# Designing a minibinder against an Ahrensia ArsR/SmtB family transcription factor

The target was an ArsR/SmtB family transcription factor from Ahrensia.

Target sequence: MLSVQREEIEILKSRADEVAGILSLMANSKRLLILCFLADGEASVGKIQDTLGIGQSSLSQHLTKLREGNVVATRRDAQTIYYRLADERIVAMMNALCDTFVKGG

Starting binder: SLIRIFIELIKDLRLAARYFKERREESPEEREKERDFRELAKLFMRGFYRALAREYGRERFREFEELVEAYERGELEDEETFRRALEILRRARQ

Computed backbone of the complex, before any changes:
């Protein structure tokens, strides 16, 4: 009984660290805009930059942080790298925010 | 279902709220992260209500909207808000 409770507590602490990390990465205005843009589908770095007007160096830093945090994933098609939201949990989070944040609704 | 998805997301918000509350005394940076989290959580909760209202109608989730409004105004703590939101959604799933 006590060992099962300790294991459950350790699982909860690990999940809290993971979820808090994801939310900390989302809680930045530029990163949140990038994620909302990606909610409509994958996009190249150039498309993100052109649409959102974010400087190239700043965009690169944000995308790196999001990728290293497993919030976004990439695929390569020849010389182009495309970014997408990493998994269905992230998609669900961004879908909940899209109308409220991006569209002003 | 949309309700099931939001139950899981709110459970995650609840875990994150506890995480940031435990760490806010460690540094000014951790306190800033907690403030940023809380603002983001308000946006999530408003988004959850809007989606639920669109899918199921406003009247079915009026209690949820009242909860969101109180949270946005700073009248409720994170834990109390998320606990009550889960109760509402779990009842609605039945």
């Amino acid at each position: 009984m006590l060992s099962v409770q300790r294991e459950e507590i350790e699982i909860l602490k690990s999940r809290a660290d993971e979820v808090a990390g994801i939310l900390s990465l989302m809680a930045n205005s530029k990163r949140l805009l990038i994620l909302c843009f990606l909610a409509d589908g994958e996009a190249s770095v150039g498309k993100i930059q052109d649409t959102l007007g974010i400087g190239q160096s700043s965009l690169s830093q944000h995308l790196t942080k999001l990728r290293e945090g497993n919030v976004v994933a990439t695929r390569r098609d020849a010389q182009t790298i495309y970014y997408r939201l990493a998994d269905e949990r992230i998609v669900a989070m961004m879908n909940a925010l899209c109308d409220t944040f991006v569209k002003g609704g | 279902s949309l309700i099931r998805i939001f139950i899981e997301l709110i459970k995650d918000l609840r875990l994150a709220a506890r995480y940031f509350k435990e760490r806010r005394e460690e540094s000014p940076e951790e306190r800033e992260k907690e403030r940023d989290f809380r603002e983001l959580a308000k946006l999530f909760m408003r988004g959850f209500y809007r989606a639920l209202a669109r899918e199921y109608g406003r009247e079915r989730f009026r209690e949820f909207e009242e909860l969101v409004e109180a949270y946005e105004r700073g009248e409720l703590e994170d834990e109390e808000t998320f606990r009550r939101a889960l109760e509402i959604l779990r009842r609605a799933r039945q």

All structures and outcomes here came from computational prediction, and none was confirmed by experiment.

## Around target residues 92 to 100

Trial 1 made R46A in binder helix 2, where Arg46 had grazed target Thr100. The mutation was predicted to be harmful, so the starting design remained the current lead. Ala46 still brushed Thr100, and binder Phe6 settled against target Ala96. These contacts did not explain the loss.

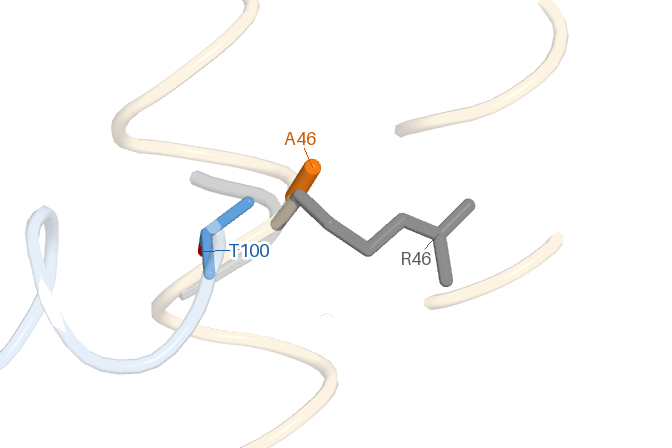
R46A near target Thr100, with the old side chain in gray, the new one in orange and target residues in blue. Only one of the repeated predictions is pictured each time, with dashes for its possible hydrogen bonds; the description keeps to bonds found in a majority of the models.

Trial 2 combined I5V, L9K and F44W. In helix 1, Ile5 had skimmed target Ala92, and Leu9 had rested on Ala92 and Met93. In helix 2, Phe44 had lain against target Leu23, Met93 and Leu97. The variant scored far below the current lead and could not be placed reliably on the target. A charged lysine on a nonpolar patch or an oversized tryptophan could each have been responsible.

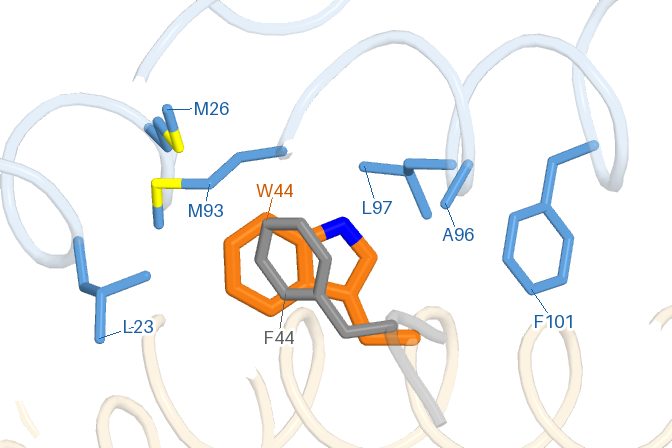
F44W among target Leu23, Met26, Met93, Ala96, Leu97 and Phe101.

Trial 3 introduced I5L, F6Y and D36E, at residues that had only grazed target Ala92, Ala96 and Ala27, respectively. The set was predicted to be helpful and became the current lead. Leu5 now sat firmly against Ala92, while Tyr6 and Glu36 stayed peripheral. Leucine may have reached the small alanine more easily than β-branched isoleucine, though its share of the gain was not isolated.

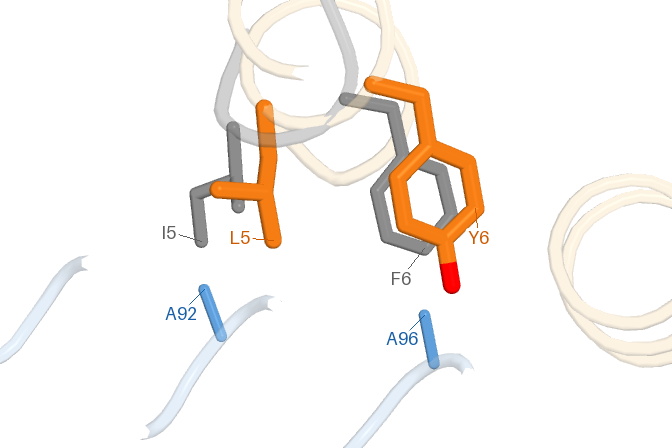
I5L and F6Y beside target Ala92 and Ala96.

## Along binder helices 1 and 2

Trial 4 tested D12L, G47I and R50S. Asp12 had formed a salt bridge with target Arg15 and leaned on Val19. Gly47 had lightly touched target Ala96 and Thr100, and Arg50 had brushed Asp99 and Thr100. This variant fell far below the current lead, with no dependable binding mode. Leucine could not supply the salt bridge, and isoleucine may not have fitted where glycine let the helices approach.

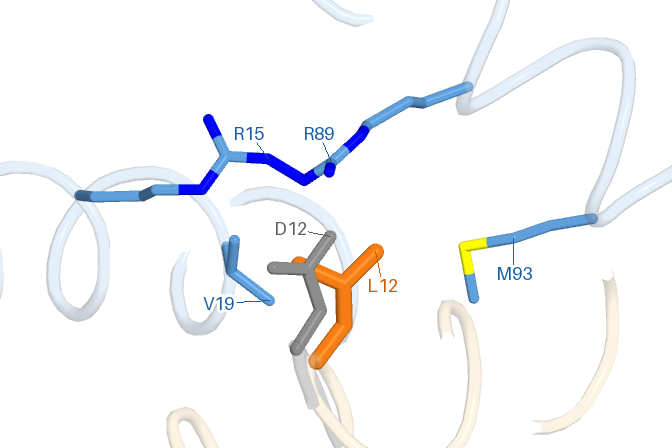
D12L near target Arg15, Val19, Arg89 and Met93.

In trial 5 the mutations were L5F, L13I and L43F. Leu5 had contacted target Ala92, Leu13 had just reached Leu23, and Leu43 had rested against Thr100 and Phe101. Together they were predicted to be very harmful, and the complex became uncertain. Two new aromatic rings may have crowded the interface.

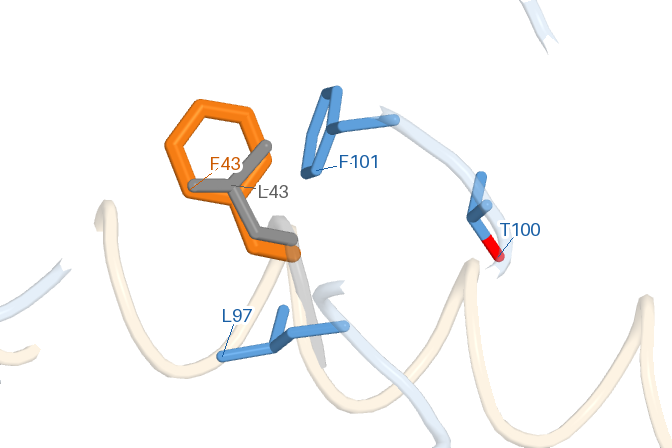
L43F beside target Leu97, Thr100 and Phe101.

Trial 6 altered helix 2 with E36Q, L40M and F44Y. Glu36 had skimmed target Ala27, while Leu40 and Phe44 had shared Leu23 and Leu97, with Phe44 also reaching Met93. Despite the conservative chemistry, the variant scored far below the current lead and had no convincing placement. Tyrosine may have buried a hydroxyl without a partner, or flexible methionine may have fitted less well than leucine.

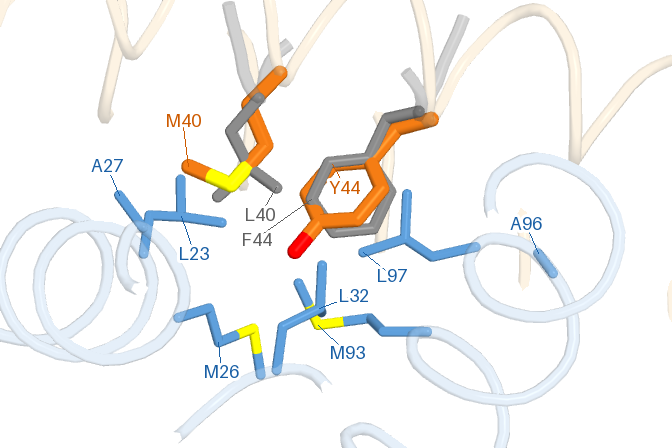
F44Y and L40M facing target Leu23, Met26, Ala27, Leu32, Met93, Ala96 and Leu97.

Trial 7 brought together L5Q, L15W and G47I. Leu5 had lain against target Ala92 and Leu15 against Arg15, with Gly47 close to Ala96 and Thr100. The combination was predicted to be strongly harmful, leaving the binder's position unresolved. G47I had now appeared in two such variants, consistent with little room there, although polar Gln5 and bulky Trp15 were also suspects.

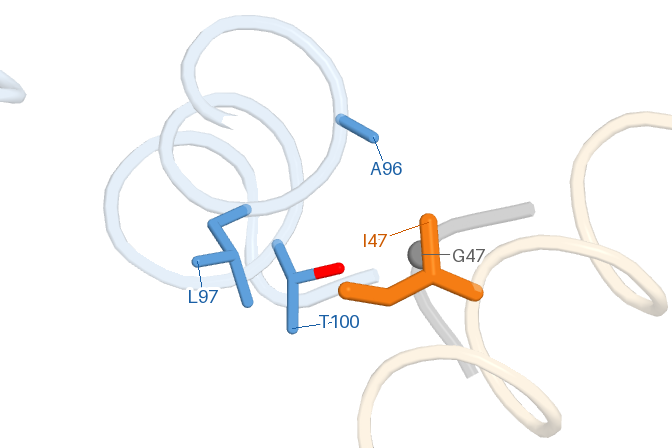
G47I next to target Ala96, Leu97 and Thr100.

Trial 8 made the single mutation F20L in helix 1, where Phe20 had covered target Ala20. It scored far below the current lead, and no reliable complex emerged. Here the cause could be assigned to one position. The broad ring probably covered the small alanine, or braced the binder's own helices, in a way leucine could not.

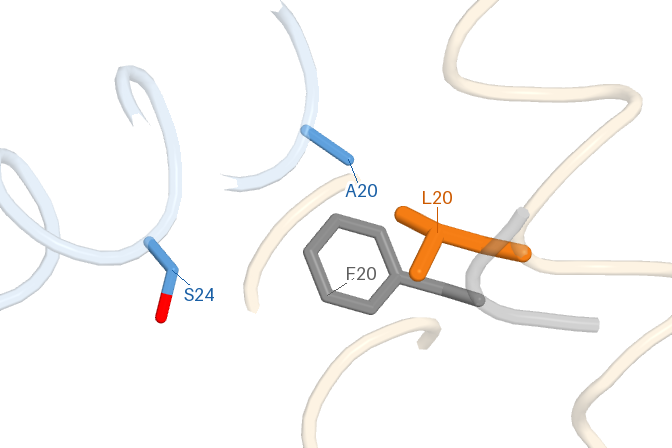
F20L near target Ala20 and Ser24.

## The rim and the surface around target Leu23

Trial 9 tried R50E, D78P and A92I. Arg50 had been in glancing contact with target Asp99 and Thr100, whereas binder Asp78 and Ala92, both in helix 4, had no consistent target partner. The variant scored above the current lead and replaced it. None of the new residues held a lasting contact, but binder Tyr19 gained a hydrogen bond to target Asp17. The effect was presumably indirect, perhaps through the binder's own fold, and no single mutation could be credited.

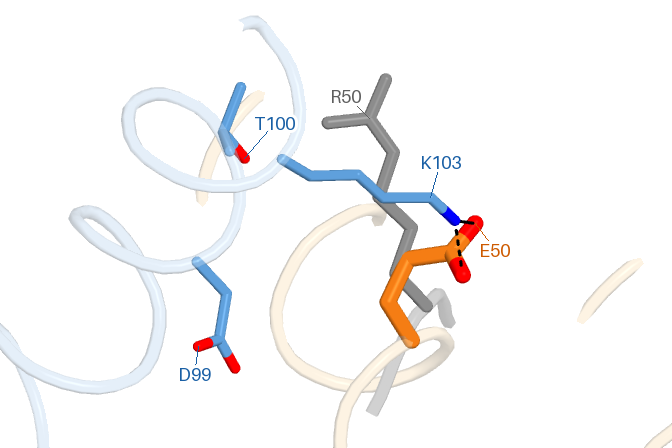
R50E near target Asp99, Thr100 and Lys103.

Trial 10 combined L9V, L13F and L40V. Leu9 had spanned target Ala92 and Met93, while Leu13 and Leu40 had both pressed against Leu23. These mutations were predicted to be very harmful, although the complex could still be modelled. Val9 kept only Met93, Phe13 reached both Leu23 and Met93, and Val40 traded Leu23 for Ala27.

The changes spread further. Binder Phe44 moved from target Leu23 to Met26, and binder Arg54 lost its salt bridge to Asp99. Binder Asp12 gained one to target Arg89, and binder Leu43 met Phe101. Two shorter side chains and a larger one seem to have shifted the interface into a poorer fit.

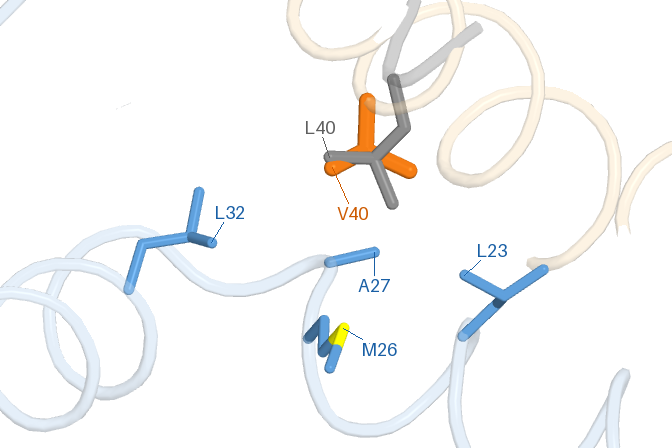
L40V facing target Leu23, Met26, Ala27 and Leu32.

Trial 11 made L9R, E36L and E50D. Leu9 had rested on target Ala92 and Met93, Glu36 had grazed Ala27, and Glu50 had lacked a regular partner. The variant landed far below the current lead, without a trustworthy docked structure. As with lysine earlier, a charge at position 9 probably suited that nonpolar patch poorly.

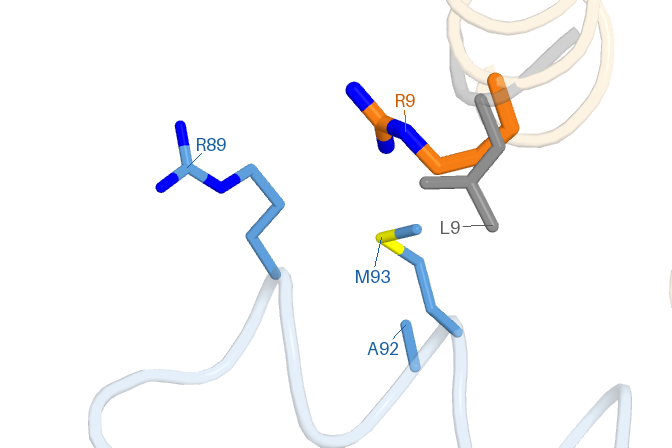
L9R near target Arg89, Ala92 and Met93.

Trial 12 tested L13I alone, at a residue that had been lying against target Leu23. It was predicted to be helpful and was carried forward in the current lead. Ile13 kept that contact, binder Ala16 now met target Val19 and Ala20, and binder Leu40 reached Leu32. The different branching may have let the helices seat more closely. This also suggested that the two phenylalanines, rather than L13I, had caused the loss in trial 5.

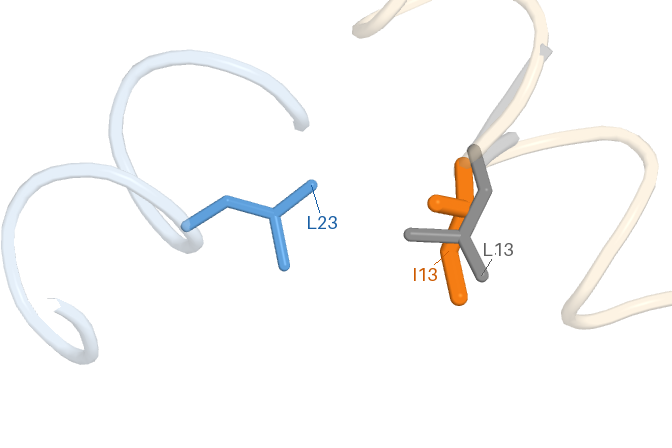
L13I against target Leu23.

## Nonpolar contacts and their charged neighbors

Trial 13 paired the reversion I13L with L40V and R58E. Ile13 had touched target Leu23, Leu40 had spanned Leu23, Leu32 and Leu97, and Arg58 in helix 3 had made no persistent contact. The result scored far below the current lead, and its placement was uncertain. Earlier leads had tolerated Leu13, so suspicion fell more on the short Val40, also present in trial 10, though R58E could not be excluded.

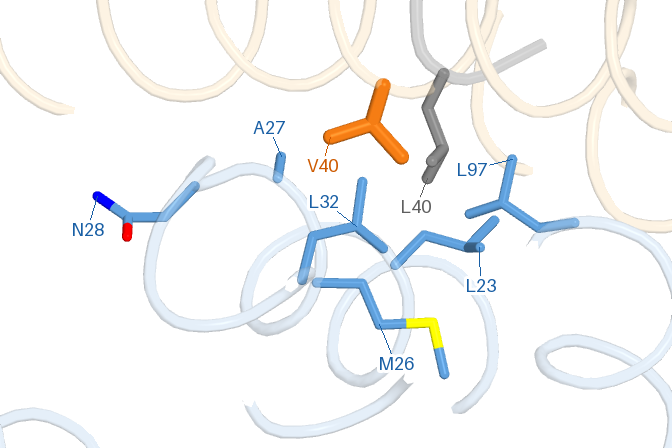
L40V among target Leu23, Met26, Ala27, Asn28, Leu32 and Leu97.

In trial 14 the mutations were L15F, K33N and R54P. Leu15 had contacted target Arg15 and Ala16, Lys33 had brushed Ser24, and Arg54 had formed the salt bridge to Asp99. The set was predicted to be severely harmful and gave no credible complex. Proline removed the charge and may have distorted helix 2, while Phe15 may have been too bulky.

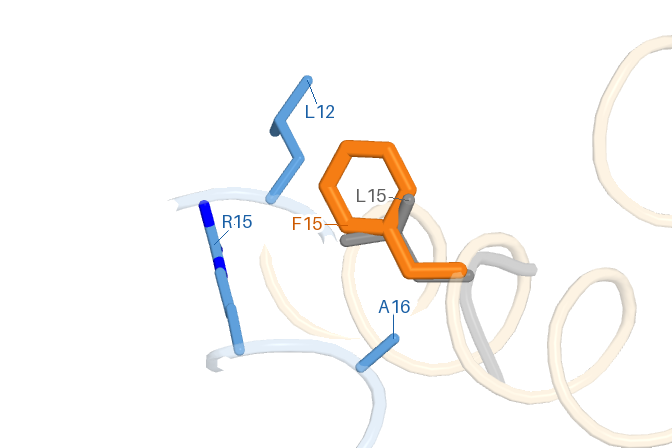
L15F near target Leu12, Arg15 and Ala16.

Trial 15 introduced L15I, L40I and F48V. Leu15 had lain against target Arg15 and Ala16, Leu40 against Leu23, Leu32 and Leu97, and Phe48 against Ala96. The variant came in far below the current lead, with no well-defined binding mode. All three replacements were β-branched, which tends to disfavor helices, and valine was probably too short to replace the ring.

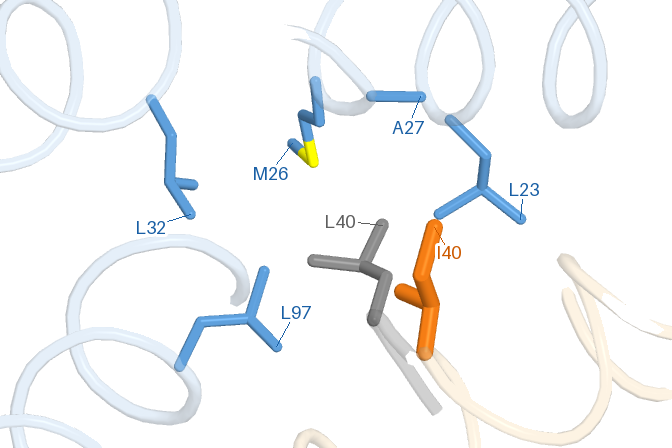
L40I facing target Leu23, Met26, Ala27, Leu32 and Leu97.

Trial 16 combined L9T, F44S and R46Y. Leu9 had covered target Ala92 and Met93, Phe44 had bridged Leu23, Met93 and Leu97, and Arg46 had leaned on Thr100. The mutations were predicted to be highly harmful, and the binder could not be positioned with confidence. Small polar residues at 9 and 44 probably stripped away much of the nonpolar contact.

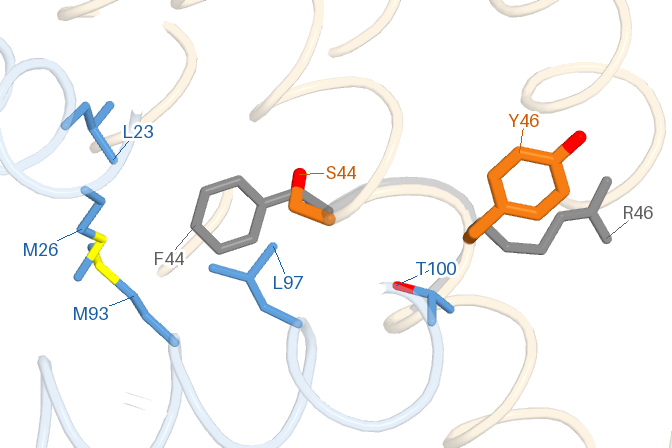
F44S and R46Y, overlaid on the earlier design's pose, with target Leu23, Met26, Met93, Leu97 and Thr100.

The best design overall was the one from trial 12, carrying I5L, F6Y, L13I, D36E, R50E, D78P and A92I. It scored far above the starting design, and its interface was predicted with confidence.

Final binder: SLIRLYIELIKDIRLAARYFKERREESPEEREKEREFRELAKLFMRGFYEALAREYGRERFREFEELVEAYERGELEPEETFRRALEILRRIRQ

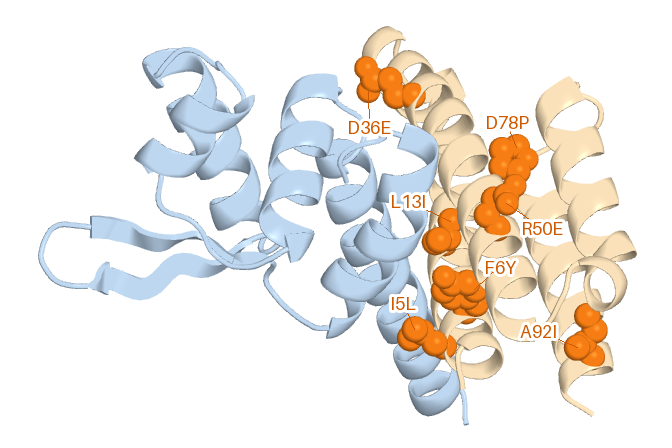
The final complex, with the target in pale blue, the binder in pale orange and side chains that differ from the start as orange spheres.

## The interface as a whole

The predictions favored a closely fitted nonpolar core. Binder Ile13, Phe37, Leu40 and Phe44 converged on target Leu23, with Leu40 and Phe44 also reaching Leu97, and Leu9 and Phe44 sharing Met93. Target alanines were covered by nonpolar side chains: Ala92 by Leu5 and Leu9, Ala16 by Leu15, Ala20 by Phe20, and Ala96 by Phe48.

Around this core, the favored design kept salt bridges from binder Asp12 to target Arg15 and from binder Arg54 to target Asp99. Binder Tyr19 hydrogen-bonded to target Asp17, while binder Leu43 made a backbone hydrogen bond to target Thr100, beside binder Arg46.

Single mutations gave the clearest predicted preferences: isoleucine over leucine at 13, phenylalanine over leucine at 20, and arginine over alanine at 46. Less certainly, because they came in combinations, the predictions argued against charge or shortening at 9, replacing Leu40 or Phe44, adding bulk at 15 or 47, and removing either salt bridge.